The starting design is a 64-residue, three-helix minibinder modelled against the EH domain of human intersectin-1.

Target sequence: SRLKYRQLFNSHDKTMSGHLTGPQARTILMQSSLPQAQLASIWNLSDIDQDGKLTAEEFILAMHLIDVAMSGQPLPPVLPPEYIPPSFRR

Starting design: NNSLAHLSERERKIVLLIRLIRIAIRQIREYIRRGGSPEDREAFEFRLMMNLEGIIQLIRDLAQ

Computed backbone of the complex, before any changes:
């Protein structure tokens, strides 16, 4: 599923900027039909550097969290360390 | 961490509501601490909008 989500990111990042803006990402996340509170939680967990944009790794994390929420599992209050992409670890 | 598993649906919504409010307050304080610069403004407004929409949805759910 990681490859699938990377390909989805690439299809939306047409300028090859390496990120999606908040509005671009929100539009994609809204397609899940999850409640707004869960989408807010997913965004808060996924925007690791808090710059209002999602890198490919942050987007992949967001899509994984959508899968977790859609399976009926509660979202964690903070991102577990094992979920932090290697690019954000030293 | 699944500390919410023992809570009712209503209680889970209350917990999430409090979390979103705390996150929003932290984001406002951080934006002010950075000087409220124009380059931070768009990202801040987006994050705040997302959290406020979630907060409003939860308040409406709980009022039922």
């Amino acid at each position: 599923s990681r490859l699938k989500y990377r390909q989805l990111f690439n299809s939306h990042d047409k300028t090859m900027s390496g990120h999606l803006t908040g509005p671009q990402a929100r539009t994609i996340l809204m397609q899940s039909s999850l409640p707004q509170a869960q989408l807010a939680s997913i965004w808060n967990l996924s925007d690791i550097d808090q710059d209002g944009k999602l890198t490919a790794e942050e987007f992949i994390l967001a899509m994984h969290l959508i899968d977790v929420a859609m399976s009926g599992q509660p979202l964690p209050p903070v991102l577990p360390p094992e979920y932090i992409p290697p690019s954000f670890r030293r | 961490n699944n500390s919410l598993a023992h809570l009712s649906e209503r209680e889970r919504k209350i917990v999430l509501l409090i979390r979103l409010i705390r996150i929003a307050i932290r984001q406002i304080r951080e934006y002010i601490r950075r000087g409220g610069s124009p380059e931070d403004r768009e990202a801040f407004e987006f994050r705040l909008m997302m959290n406020l929409e979630g907060i409003i949805q939860l308040i409406r759910d709980l009022a039922q």

All structures are computed rather than measured, as is each judgment that a mutation strengthens, weakens or preserves binding.

On the binder's second helix, L16 and L20 rest against target A37, R19 against target P77, and I23 against target N44. On its third helix, F46 lies across target G22, P23, R26 and W43, M50 meets target R26 and L39, and L58 meets target A37. Binder E53 forms a salt bridge with target R26. Hydrogen bonds link binder N51 to target N44, and binder R47 and Q57 to the target's backbone.

## Variant 1: N2I+M49W

Binder N2, on the first helix, grazes target P74, and binder M49, on the third, grazes target R26. On this prediction, N2I+M49W would make binding weaker than in the starting design, which remains the incumbent, or best design so far. Neither new side chain finds a steady partner, and binder Q57 loses its hydrogen bonds to the target's backbone, which may explain the cost.

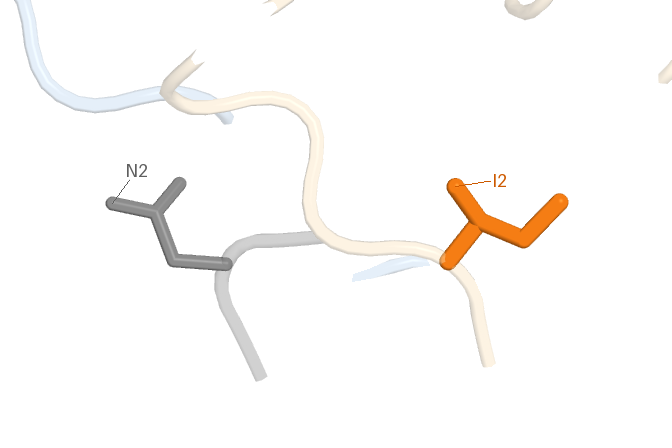
Binder mutation N2I, with the old side chain gray and the new one orange; target residues, blue in other close-ups, are too distant to be drawn. Throughout, dashed lines are the polar contacts of just the one model drawn; the text counts only contacts that most of the models share.

## Variant 2: L16N+M50S

Binder L16 covers target A37, while binder M50 lies against target R26 and L39. The predicted change in binding for L16N+M50S is a large decrease. The complex cannot be modelled reliably. Shorter or more polar side chains plausibly sacrifice hydrophobic packing, though neither mutation can be blamed alone.

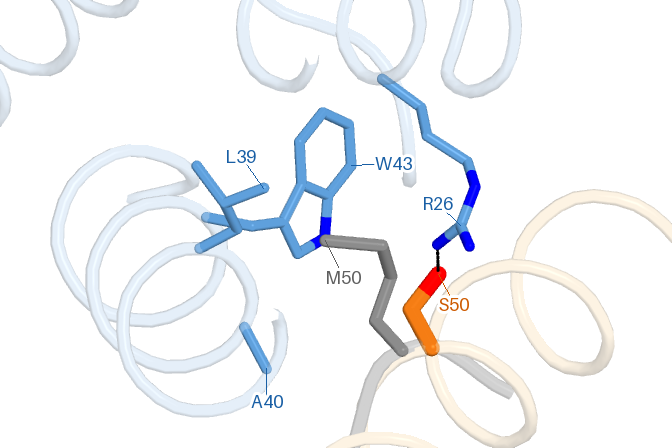
Binder M50S with target R26, L39, A40 and W43.

## Variant 3: E53M

Binder E53 pairs its negative charge with target R26. With E53M, binding is expected to decrease relative to the incumbent. The methionine settles against target Q36, and binder L16 and Q57 each lose a contact. A neutral side chain apparently cannot make up for the salt bridge.

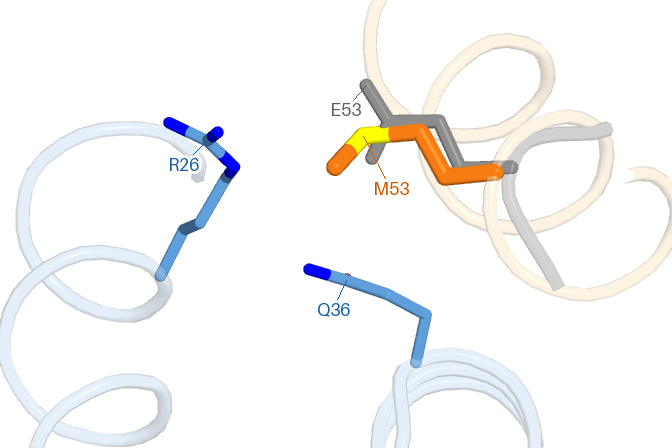
Binder E53M with target R26 and Q36.

## Variant 4: R19Q+Q57E

Binder R19 leans on target P77, and binder Q57 hydrogen-bonds to the backbone of target Q36 and A37. In the presence of R19Q+Q57E, predicted binding appears enhanced, and both mutations are carried forward. Binder E57 keeps those bonds and adds packing against target P35 and Q36, while binder Q19 only brushes target P77. A carboxylate suits the exposed backbone NH groups at the start of a helix, a possible source of the gain, although the mutations are not tested separately.

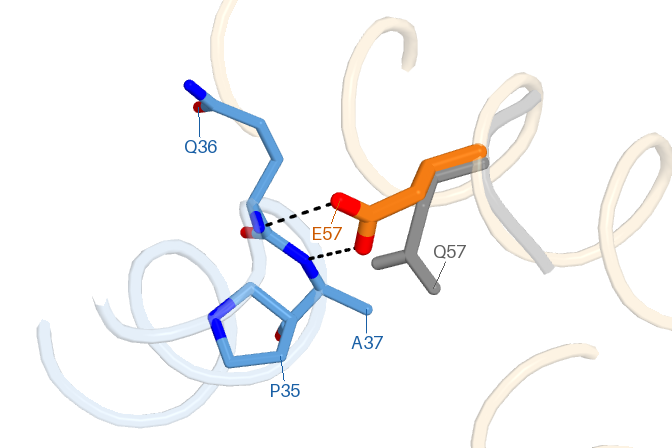
Binder Q57E with target P35, Q36 and A37.

## Variant 5: R26E+N51I

The binder's own R26, on the second helix, skims target Q50, and binder N51 hydrogen-bonds to target N44. For the binder carrying R26E+N51I, modelled association is disfavored relative to the incumbent. Binder E26 has no steady partner, and binder I51 only grazes target A40. The lost hydrogen bond may contribute, as may placing a negative charge near the target's acidic loop.

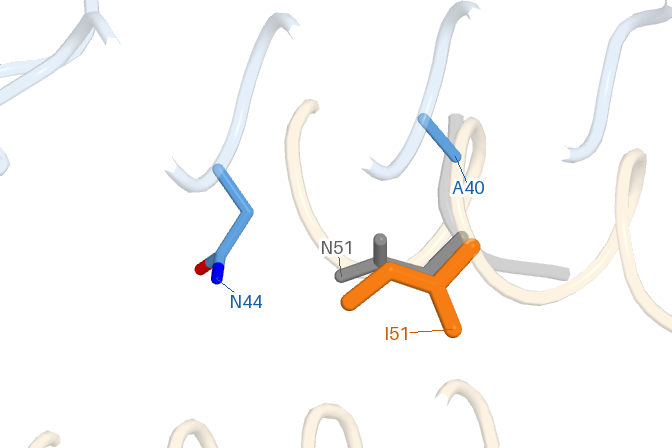
Binder N51I with target A40 and N44.

## Variant 6: R47H

In the incumbent, binder R47 on the third helix makes only glancing contact with target W43, D47, Q50, D51 and G52. On this prediction, R47H would make binding stronger, so it joins the incumbent. The histidine packs against and hydrogen-bonds to both target W43 and D47. A compact polar side chain seems to fit here better than a long, flexible one.

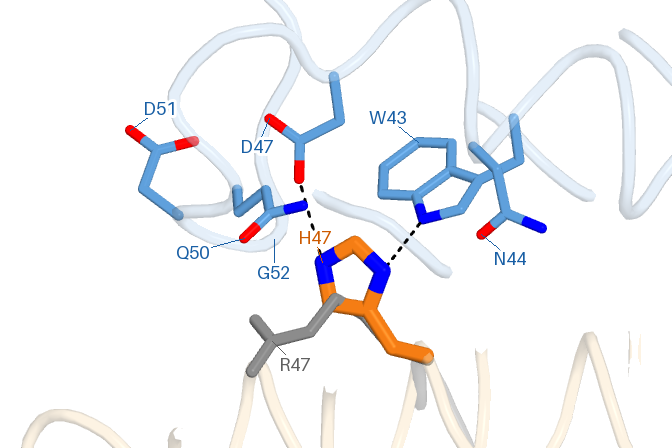
Binder R47H with target W43, N44, D47, Q50, D51 and G52.

## Variant 7: Q19K

Binder Q19 now rests on target P77 and hydrogen-bonds to its backbone. The computed effect of Q19K is a decrease in binding. Lysine retains the hydrogen bond but loses the packing, suggesting that glutamine fits this proline more closely.

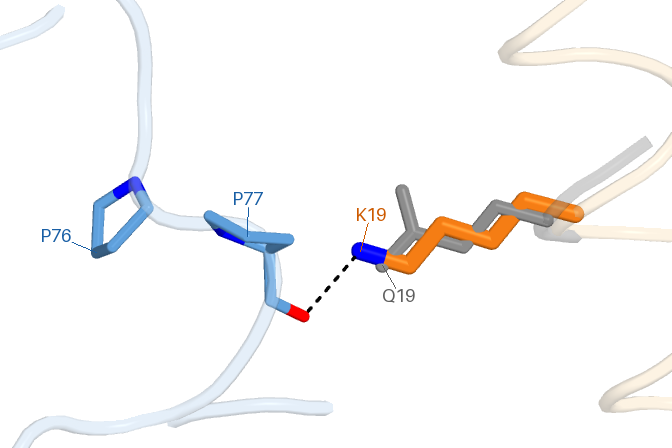
Binder Q19K with target P76 and P77.

## Variant 8: H47R+E53D

Binder H47 engages target W43 and D47, and binder E53 pairs with target R26. Once H47R+E53D is introduced, binding is expected to fall below that of the incumbent. The arginine touches target W43 without the histidine's hydrogen bonds, and the aspartate meets target Q36 without forming the salt bridge. Aspartate keeps the charge but, being one methylene shorter, probably lacks the reach.

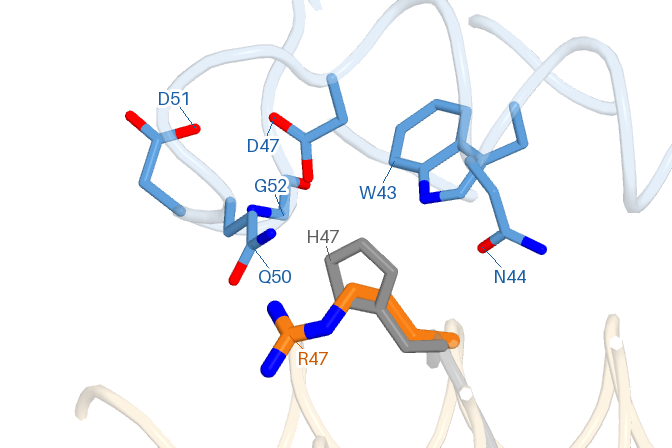
Binder H47R with target W43, N44, D47, Q50, D51 and G52.

## Variant 9: L16H+F46M

Binder L16 sits on target A37, and binder F46 spans target G22, P23, R26 and W43. With L16H+F46M present, modelled binding appears essentially unaffected, and the incumbent stays. The histidine packs against target A37 and Q38 and hydrogen-bonds to target S41 and the A37 backbone. The methionine keeps the phenylalanine's partners except target P23. A gain may offset a loss, or both mutations may be neutral.

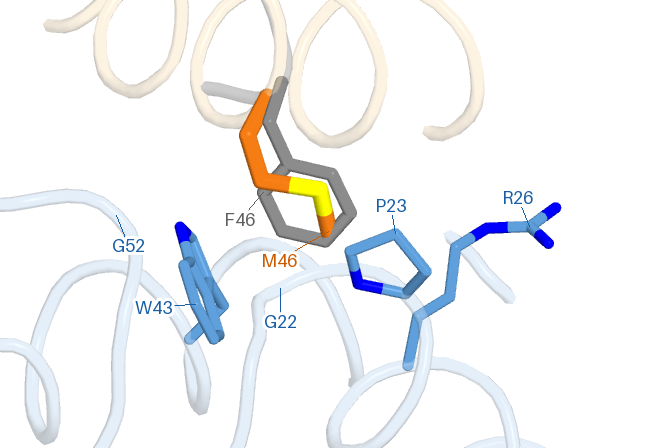
Binder F46M with target G22, P23, R26, W43 and G52.

## Variant 10: M49Q+G54W

On the third helix, binder M49 lightly touches target R26, and binder G54 just reaches target Q36 and A37. With M49Q+G54W, predicted association is strongly disfavored relative to the incumbent. No dependable bound arrangement emerges, so contacts cannot explain the result. One possibility is that tryptophan blocks a close approach that glycine permits.

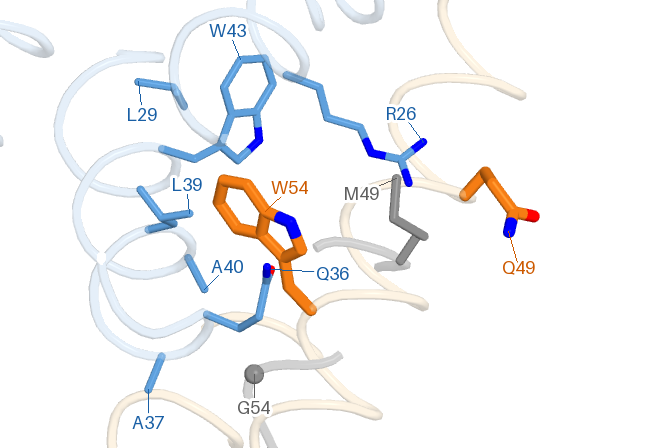
Binder G54W and M49Q with target residues including R26, Q36, A37 and A40.

## Variant 11: A43H+F46T

Binder A43, on the third helix, contacts target D51, while binder F46 covers the patch that includes target W43. On this prediction, A43H+F46T would weaken binding. The histidine reaches target W43 and G52, hydrogen-bonding to the latter's backbone. However, the threonine misses target W43, and binder H47 loses its bond to target D47. Threonine may be too small to replace the aromatic ring.

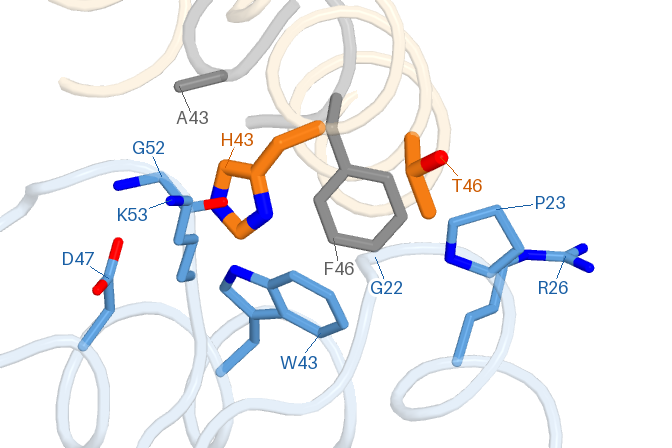
Binder F46T and A43H with target residues including G22, P23, R26, W43 and G52.

## Variant 12: I23H+H47S

Binder I23 lies against target N44, and binder H47 bonds to target W43 and D47. The predicted change for I23H+H47S is an increase in binding, and both mutations are kept. Binder H23 adds a hydrogen bond to target N44 while preserving the packing, whereas binder S47 retains only the bond to target W43. Giving the target's amide a polar partner may drive the gain, but the serine's contribution is not isolated.

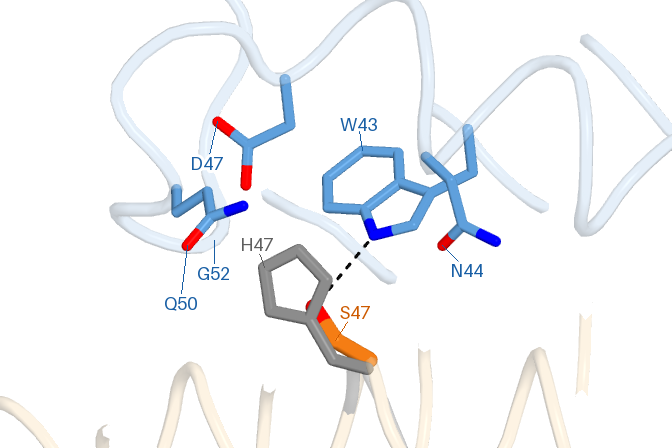
Binder H47S with target W43, N44, D47, Q50 and G52.

## Variant 13: S3K+N51I

Binder S3, on the first helix, has no lasting target contact, and binder N51 bonds to target N44. With S3K+N51I, binding is expected to stay about level with the incumbent, which is retained. The lysine finds no partner, the isoleucine packs against target N44, and binder H23 switches its hydrogen bond to target S41. New packing by binder L16 and L20 may offset the loss of binder E53's salt bridge. The asparagine thus seems replaceable, at least in this background.

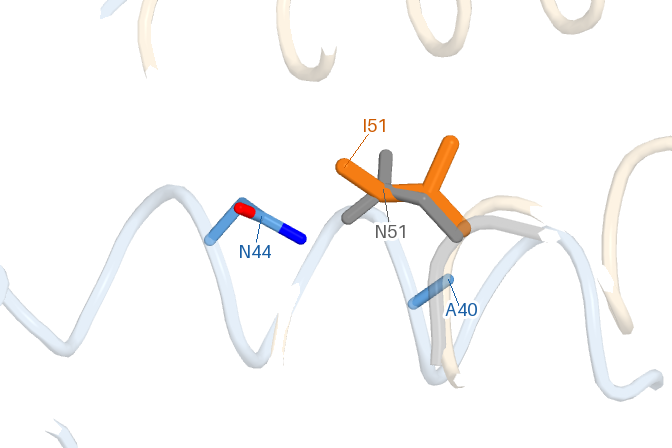
Binder N51I with target A40 and N44.

## Variant 14: F46W+S47Y

Binder F46 and S47 both engage target W43, through packing and a hydrogen bond respectively. In the presence of F46W+S47Y, computed binding appears greatly diminished. The tyrosine bonds to target W43 and N44, but the new tryptophan misses target W43, and binder Q19, H23 and A43 lose interactions. Two enlarged neighbors probably shift the binder, at a cost that new bonds to target Q50 do not repay.

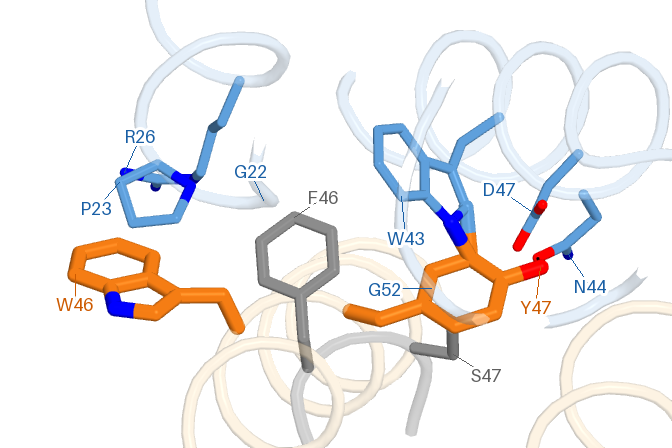
Binder F46W and S47Y with target residues including G22, P23, R26, W43 and N44.

## Variant 15: E53Y+E57L

Binder E53 pairs with target R26, and binder E57 bonds to the backbone of target Q36 and A37. For the binder carrying E53Y+E57L, predicted association is heavily disfavored relative to the incumbent. Its placement on the target is too uncertain to assign contacts. Removing both carboxylates likely eliminates two polar anchors at once.

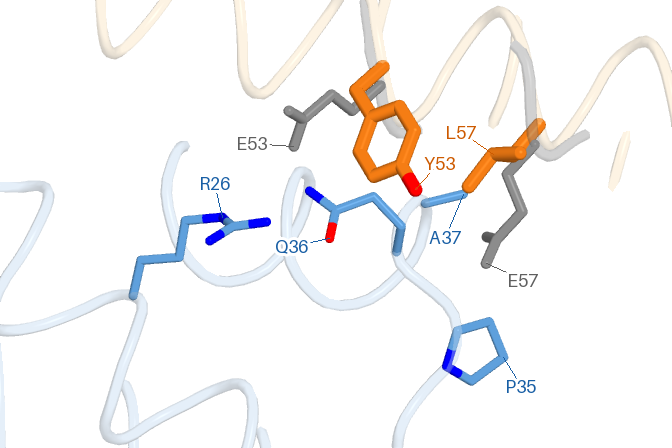
Binder E57L and E53Y with target R26, P35, Q36 and A37.

## The resulting design

The best design overall is variant 12, which differs from the start by R19Q+I23H+R47S+Q57E. It is predicted to bind far more strongly than the start, through a confidently modelled interface.

Final sequence: NNSLAHLSERERKIVLLIQLIRHAIRQIREYIRRGGSPEDREAFEFSLMMNLEGIIELIRDLAQ

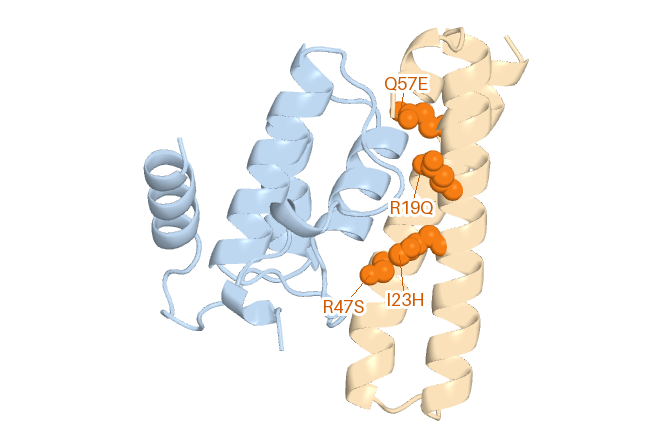
The final complex, with the target pale blue, the binder pale orange and side chains that differ from the start as orange spheres.

The predictions favor a hydrophobic center, with binder F46 and M50 against target R26 and W43, supported by binder L16, L20 and L58 around target A37. Nearby, they favor polar side chains of suitable reach: binder E53 for target R26, binder E57 for the backbone of target Q36 and A37, and binder H23 for target N44. Binder position 47 does best with a compact hydrogen-bonding partner for target W43, such as histidine or serine, and position 19 prefers glutamine to lysine.

Although paired mutations leave individual blame uncertain, the predictions argue against small polar residues at binder positions 46 and 50, against shortening or removing the two glutamates, and against bulky aromatics at position 54 or enlarged rings at 46 and 47 together.